# Reading mutations in a minibinder against a PadR regulator

The starting design is a helical minibinder of 93 residues that lays its third and fourth helices and an early loop against its target, a PadR N-terminal domain-containing transcription regulator from Actinomycetes. Nothing here is measured: every structure and effect is a prediction.

Target sequence: MGDEQDRILTNLRKGVLEFCVLSALTSGPGYGRNLAQVLGERGLLASEGTLYPLLSRLRDAGLVDTELTNPADGRQRRYYTLTSAGHTRLAAFRAAWAPFRNTVDDLLETP

Starting design: PSEEFEEALRIVEEYIAEVGDIESADAEGFFRFLVRRGVISDENRDRLLELTRDLLFAFLEYYMVSKDSRSTQEEFDAAVEDLLSAYRELLSA

Predicted starting complex, target first:
Amino acid sequence: MGDEQDRILTNLRKGVLEFCVLSALTSGPGYGRNLAQVLGERGLLASEGTLYPLLSRLRDAGLVDTELTNPADGRQRRYYTLTSAGHTRLAAFRAAWAPFRNTVDDLLETP
Amino acid sequence: PSEEFEEALRIVEEYIAEVGDIESADAEGFFRFLVRRGVISDENRDRLLELTRDLLFAFLEYYMVSKDSRSTQEEFDAAVEDLLSAYRELLSA
Repeated sequence: MGDEQDRILTNLRKGVLEFCVLSALTSGPGYGRNLAQVLGERGLLASEGTLYPLLSRLRDAGLVDTELTNPADGRQRRYYTLTSAGHTRLAAFRAAWAPFRNTVDDLLETP
Repeated sequence: PSEEFEEALRIVEEYIAEVGDIESADAEGFFRFLVRRGVISDENRDRLLELTRDLLFAFLEYYMVSKDSRSTQEEFDAAVEDLLSAYRELLSA
């Protein structure tokens, strides 16, 4: 029962994780560890190692950029920022998600 | 790259090899790996787990920077220094 649920959740996460990352970056630039923590607390990451290949793909697609900053501890760290294209893609997802979710919920509703 | 940096890479890469791929890596698994290998103790677990998490994320950033042909020398140097600093903090705890 728990293992089957975990498999189902793994597949559901694959379909939405990209947009959850983009949404998390709308609040401002994100440090990879902070993104992993935020998404992990919400149950959106099966493992922390999953996030970094996704971030690489988002950068390749032009949806996020990276910058170096000096946080309070003095070490330069790589931050992720949402690009104009990233905002547009997230907006497109939001517009599609509500009717999609409603259709699925309607079909799954039991009498 | 220093001998200490290469040591840091080796230990994380050994953990990655044990779990099978980078996407399977997580901080709690890496912590248990380090305890099992005698690299750290299991005392002061909350602090050592946090430092272990720092090391894992520093490695993940280094890995991505090293694989991305668009990475600048400045980005690479920052990733190397971050990984080395995380390793030193873990071992000094």

Residues are the binder's unless marked as the target's. The loop around A25 hydrogen-bonds through its backbone to target S47–T50. On helix 3, F57, L60 and M64 surround target Y52. On helix 4, E75 and D82 pair with target arginines. Each trial is compared with the working design, the best so far.

## Trial 1: L60→I/E74→P

Q: Is L60→I/E74→P an upgrade?

A: No, a predicted downgrade. I60 keeps the leucine's contact with target Y52, but P74 only grazes target L68, where the glutamate rested. Proline may also disturb helix 4, though neither mutation is tested alone.

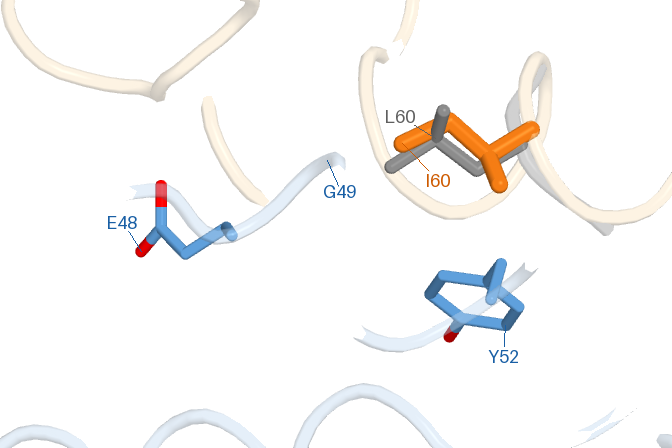
L60→I near target E48, G49 and Y52, with the old side chain gray, the new one orange and target residues blue. Only one of the repeated predictions is pictured each time, with dashes for its possible hydrogen bonds; only those that persist from model to model count as bonds in the text.

## Trial 2: S85→G/S92→A

Q: Claim: S85→G/S92→A makes a better binder than the working design. Agree or disagree?

A: Agree, it is predicted to bind better, and both mutations carry forward. Position 85 largely gives up its contact with target R75, while E89 gains a salt bridge to that arginine. Glycine perhaps makes room for the pairing. Position 92 has no lasting target contact either way.

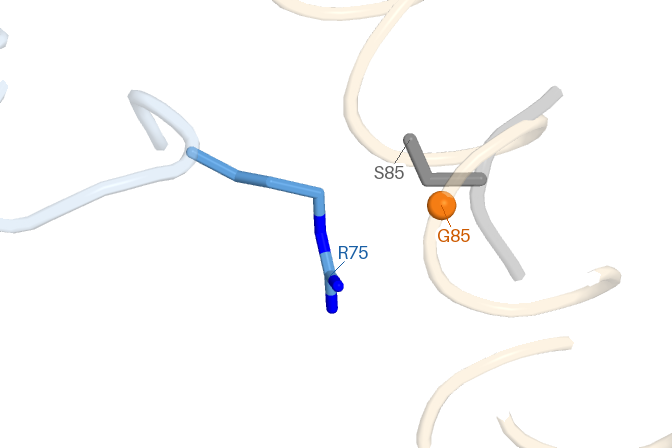
S85→G beside target R75.

## Trial 3: D42→G/G85→D

Q: I'm deciding whether to order D42→G/G85→D. Does it bind better or worse than the working design?

A: Worse; predicted binding drops. An aspartate near target R75 sounds attractive, but D85 forms no stable contact, and loop position 42 stays off the interface. E61 also loses its hydrogen bond to target Y80.

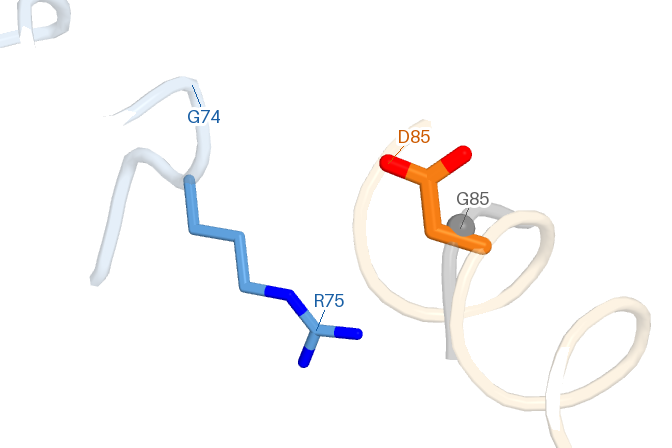
G85→D near target G74 and R75.

## Trial 4: D68→E

Q: Is binding diminished by D68→E?

A: No, it is predicted to be enhanced, and E68 joins the working design. The aspartate in this loop pairs with target R59. Glutamate keeps that salt bridge, adds one to target R78 and hydrogen-bonds to target S56. The extra methylene probably lets the same charge reach more partners.

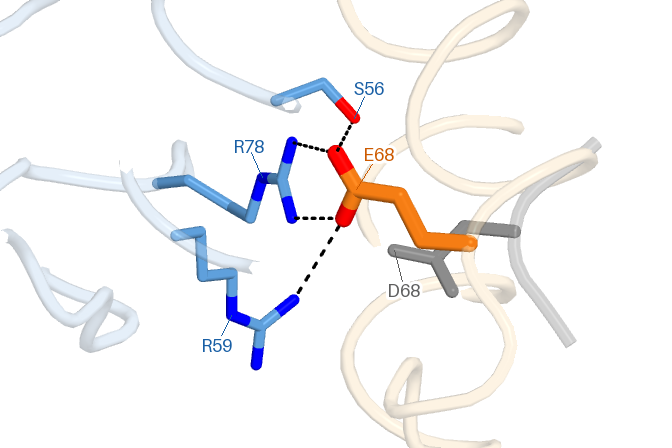
D68→E among target S56, R59 and R78.

## Trial 5: E74→M/A86→Q

Q: Does E74→M/A86→Q retain, exceed or fall short of the working design's binding?

A: It is predicted to fall far short. These helix 4 mutations remove an acid beside target L68 and enlarge a residue at the edge of target R75. No reliable complex emerges, so contacts cannot tell us why.

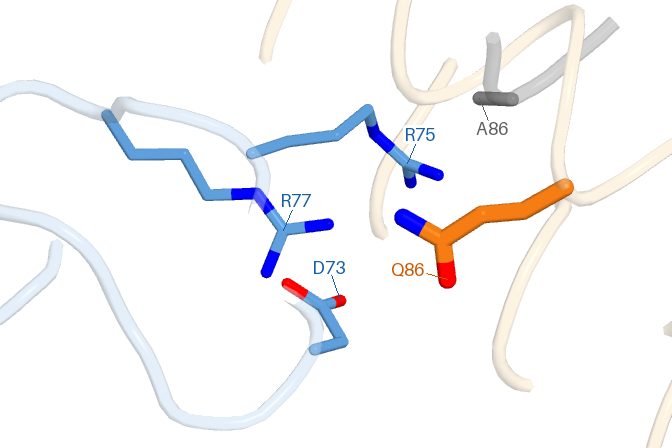
A86→Q overlaid on the earlier pose, near target D73, R75 and R77.

## Trial 6: E23→Q/E75→Y

Q: Is E23→Q/E75→Y an upgrade?

A: No, a large predicted downgrade, without a trustworthy pose. In the working design, E23 lies against target T50 and P53, while E75 bridges target R59 and R78 and hydrogen-bonds to target T66. Removing acids from such a positive surface plausibly costs a great deal.

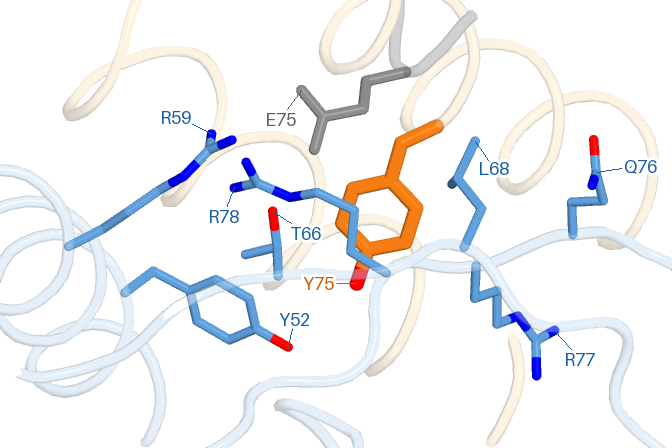
E75→Y overlaid on the earlier pose, near target R59, T66, L68 and R78.

## Trial 7: E74→Q/A86→S

Q: Claim: E74→Q/A86→S improves on the working design. Agree or disagree?

A: Disagree; predicted binding is far worse, and the binder's placement is uncertain. Glutamine keeps the shape of E74 beside target L68 but drops its charge, while serine adds a hydroxyl near target R75. This pair alone cannot separate their effects.

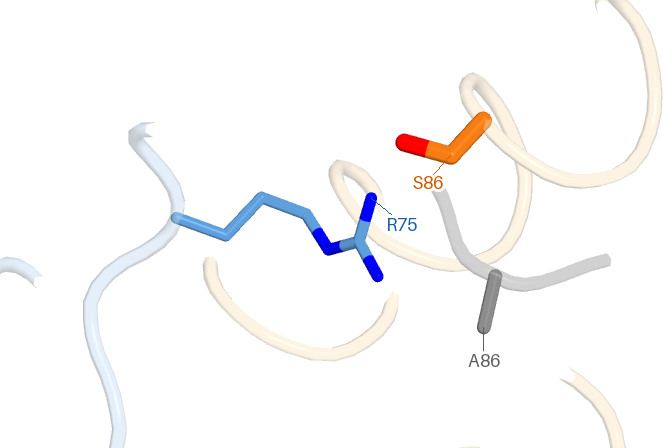
A86→S overlaid on the earlier pose, beside target R75.

## Trial 8: M64→L/E75→D

Q: Suppose I might order M64→L/E75→D. Does it bind better or worse than the working design?

A: Much worse, as modelled. L64 keeps target Y52 and adds target S56. D75 holds target R78 but loses target R59, T66 and L68. The shorter acid is the likelier culprit, suggesting that reach matters alongside charge.

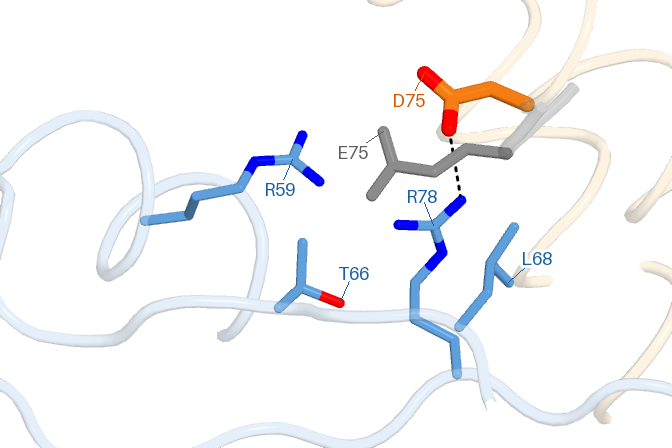
E75→D near target R59, T66, L68 and R78.

## Trial 9: A86→S

Q: Is binding diminished by A86→S alone?

A: No, predicted binding is about the same, and the working design keeps its alanine. S86 gains a hydrogen bond to target R75, while D54 loses a salt bridge to target R77. Since serine is tolerated, the drop in trial 7 points to E74→Q, perhaps through its lost charge.

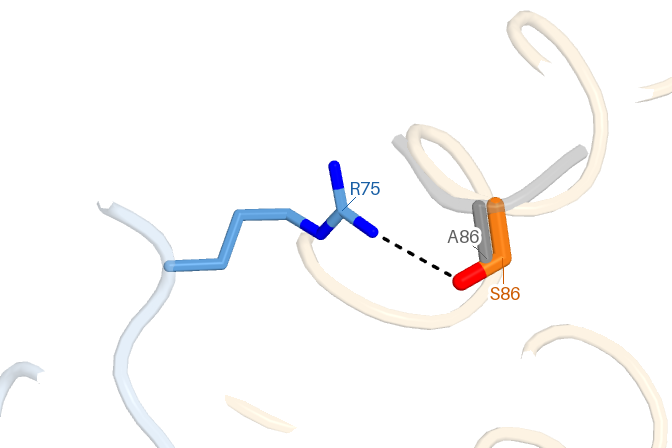
A86→S beside target R75.

## Trial 10: A25→S/A86→Q

Q: Does A25→S/A86→Q retain, exceed or fall short of the working design's binding?

A: It falls far short in the prediction, with no dependable pose. A25 normally bonds backbone to backbone with target E48 and G49, which serine could also do in principle. Q86, shared with trial 5, is a suspect but is never tested alone.

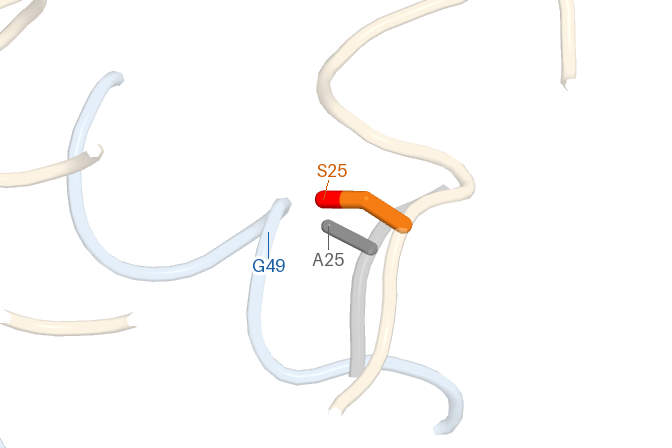
A25→S beside target G49.

## Trial 11: E50→H/A78→P

Q: Is E50→H/A78→P an upgrade?

A: No, a steep predicted downgrade. H50 gives up the glutamate's salt bridge to target R33. P78 still meets target Q76 but loses target L68, and a proline within helix 4 may bend it. Either could contribute.

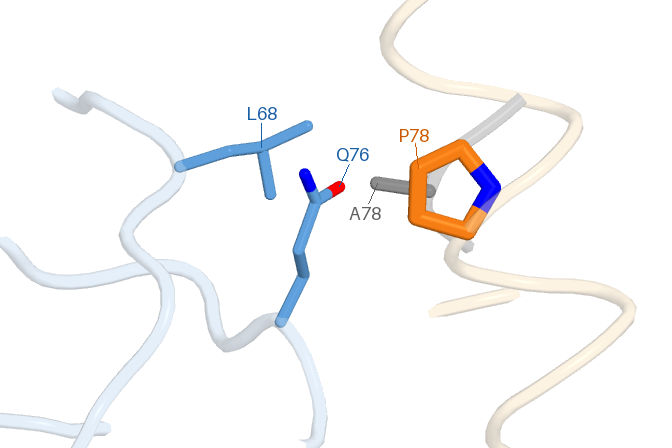
A78→P near target L68 and Q76.

## Trial 12: E50→Q/L60→H

Q: Claim: E50→Q/L60→H outperforms the working design. Agree or disagree?

A: Disagree; it is expected to bind worse. Neutral Q50 only brushes target R33, so that salt bridge goes again. H60 still touches target Y52, but a polar ring may suit this spot less well than leucine.

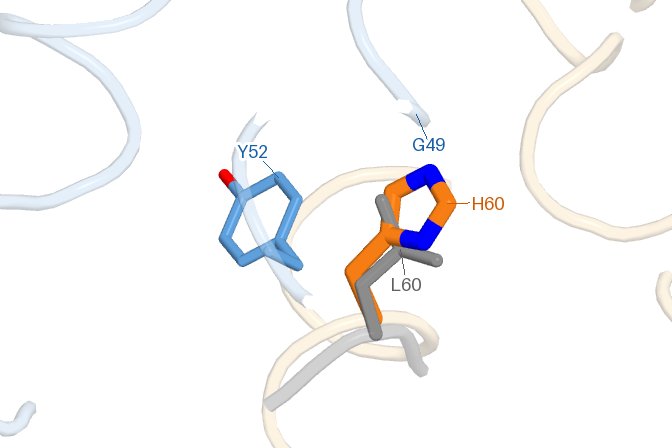
L60→H near target G49 and Y52.

## Trial 13: E23→D/G85→S

Q: I'm weighing an order of E23→D/G85→S. Does it bind better or worse than the working design?

A: Worse; computed binding drops. D23 keeps the backbone hydrogen bond to target S47 but no longer reaches target T50 and P53. S85 settles back against target R75, undoing part of trial 2, so restoring a contact does not guarantee a gain.

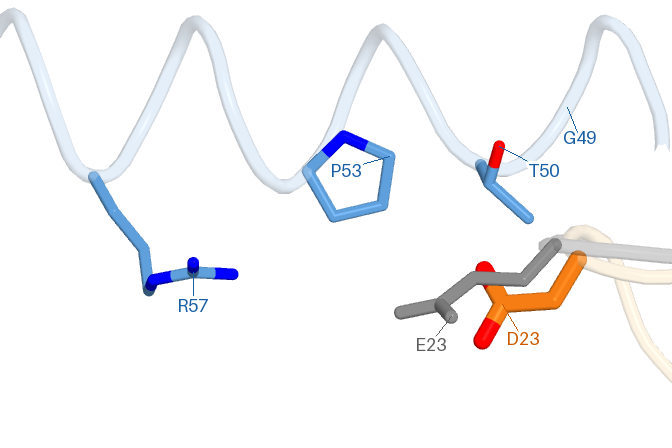
E23→D near target G49, T50, P53 and R57.

## Trial 14: A25→G/R70→N

Q: Is binding diminished by A25→G/R70→N?

A: No, it is predicted to be essentially undiminished, and the working design stays. G25 keeps the backbone bond to target G49 but not to target E48. N70 loses the arginine's hydrogen bond to the backbone of target R59. These loop contacts appear dispensable, at least in this combination.

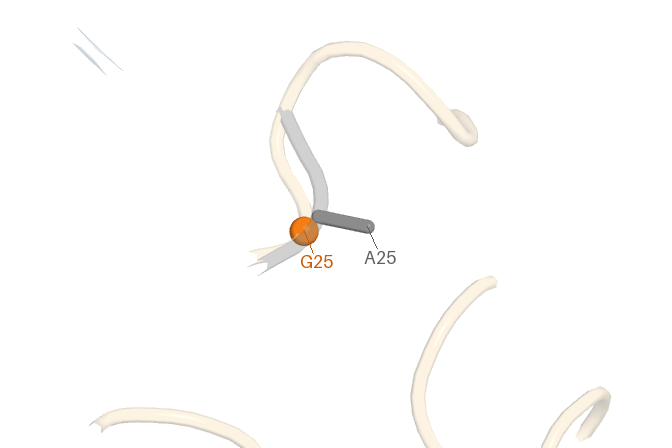
A25→G, with no target residue close enough to be drawn.

## Trial 15: E23→D/D82→E

Q: Does E23→D/D82→E retain, exceed or fall short of the working design's binding?

A: It is modelled to fall far short. D23 again loses target T50 and P53, while E82 keeps the salt bridges to target R75 and R77. The drop exceeds trial 13's, hinting that the longer acid fits poorly, though its contacts do not show why.

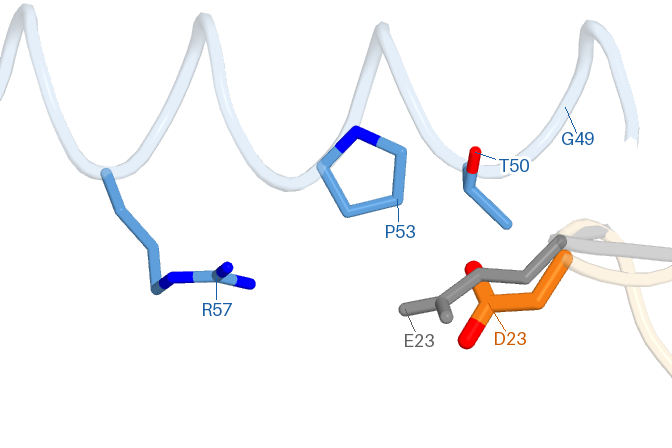
E23→D near target G49, T50, P53 and R57.

## Trial 16: E75→M/D82→P

Q: Is E75→M/D82→P an upgrade?

A: No, a large predicted downgrade, with no convincing complex. The mutations remove the acids that hold target R59, R75, R77 and R78, and put proline inside helix 4. Lost charge pairing and a distorted helix are both plausible causes.

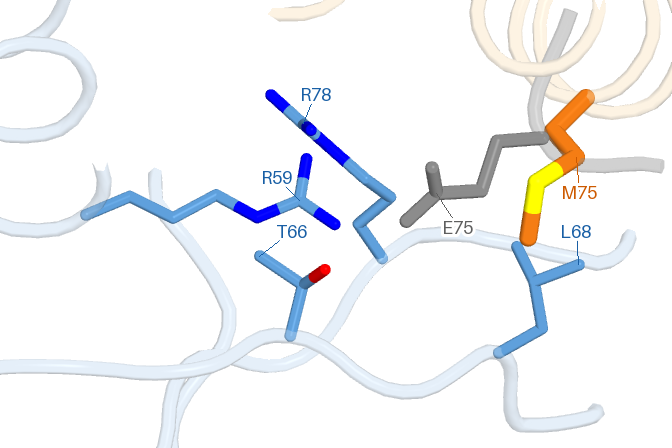
E75→M overlaid on the earlier pose, near target R59, T66, L68 and R78.

## Trial 17: M64→V/E81→D

Q: Claim: M64→V/E81→D binds better than the working design. Agree or disagree?

A: Agree, predicted binding improves, and both mutations carry forward. V64 keeps target Y52 and adds target S56, while position 81 remains at the fringe of target R75. E23 and L60 now meet target G49, so helix 3 may seat more closely. L64 made the same contacts as valine in trial 8, however, and neither mutation here is isolated.

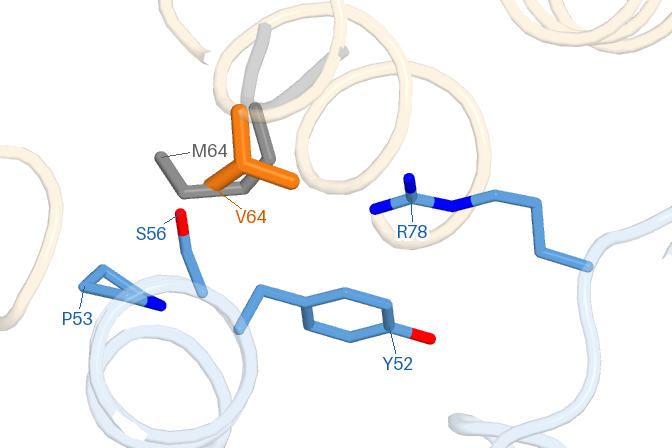
M64→V among target Y52, P53, S56 and R78.

## Trial 18: V65→Y

Q: Before I order V65→Y, does it bind better or worse than the working design?

A: Worse; predicted binding falls. Y65 lies against target R78 as valine does, but neighboring E61 loses its salt bridge to that arginine and its hydrogen bond to target Y80. The bulky ring probably crowds out those interactions.

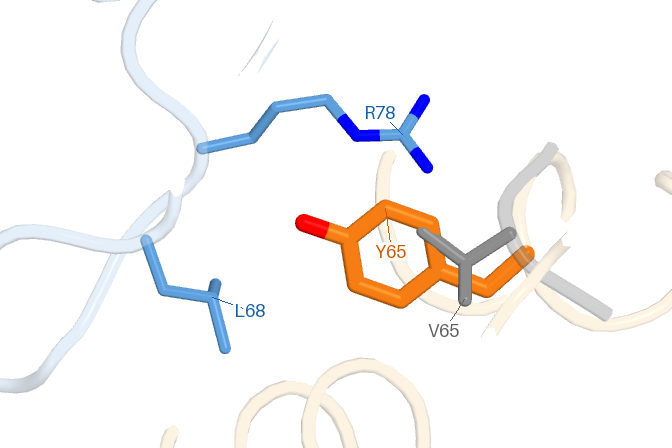
V65→Y near target L68 and R78.

## Trial 19: L60→F

Q: Is binding diminished by L60→F?

A: No, the predicted binding is about equal, and leucine stays. F60 keeps target G49 and Y52 and adds target E48, but A25 loses its backbone bond to that same glutamate. Gain and loss may cancel.

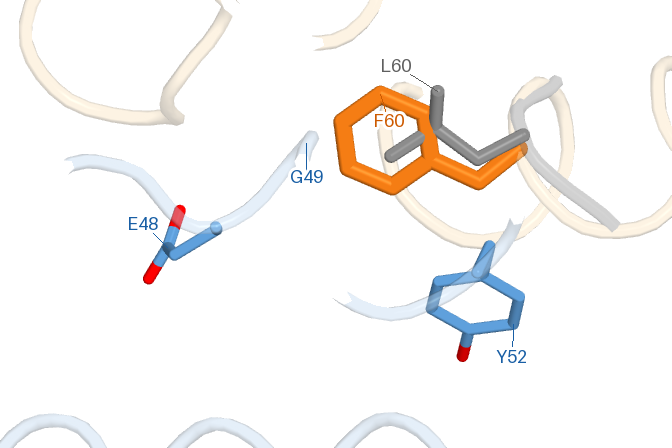
L60→F near target E48, G49 and Y52.

## What this target wants

The best design comes from trial 17 and carries M64→V/D68→E/E81→D/S85→G/S92→A. It is predicted to bind far better than the start, with a confidently modelled interface.

Final design: PSEEFEEALRIVEEYIAEVGDIESADAEGFFRFLVRRGVISDENRDRLLELTRDLLFAFLEYYVVSKESRSTQEEFDAAVDDLLGAYRELLAA

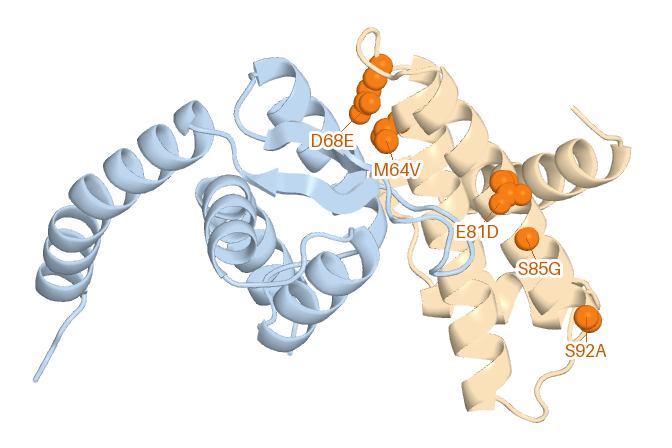
The final complex, with the target pale blue, the binder pale orange and side chains that differ from the start as orange spheres.

The predictions favor acids of the right length facing the target's arginines. Glutamate suits 68 and 75, both spanning target R59 and R78, while aspartate looks preferable at 82, between target R75 and R77. E61 and E89 add salt bridges, and E74 seems worth keeping although it forms none. Replacing E50 also fares poorly, though its bridge to target R33 is absent from the final model.

Around target Y52, the predictions favor hydrophobic side chains: F57, leucine or phenylalanine at 60, and valine at 64. The early loop supplies backbone hydrogen bonds, with glutamate at 23 reaching target T50, P53 and R57. Small residues suit 65, 85 and 86.

They disfavor proline in helix 4, neutralized interface acids, tyrosine at 65 and glutamine at 86, although all but the tyrosine are judged from paired mutations.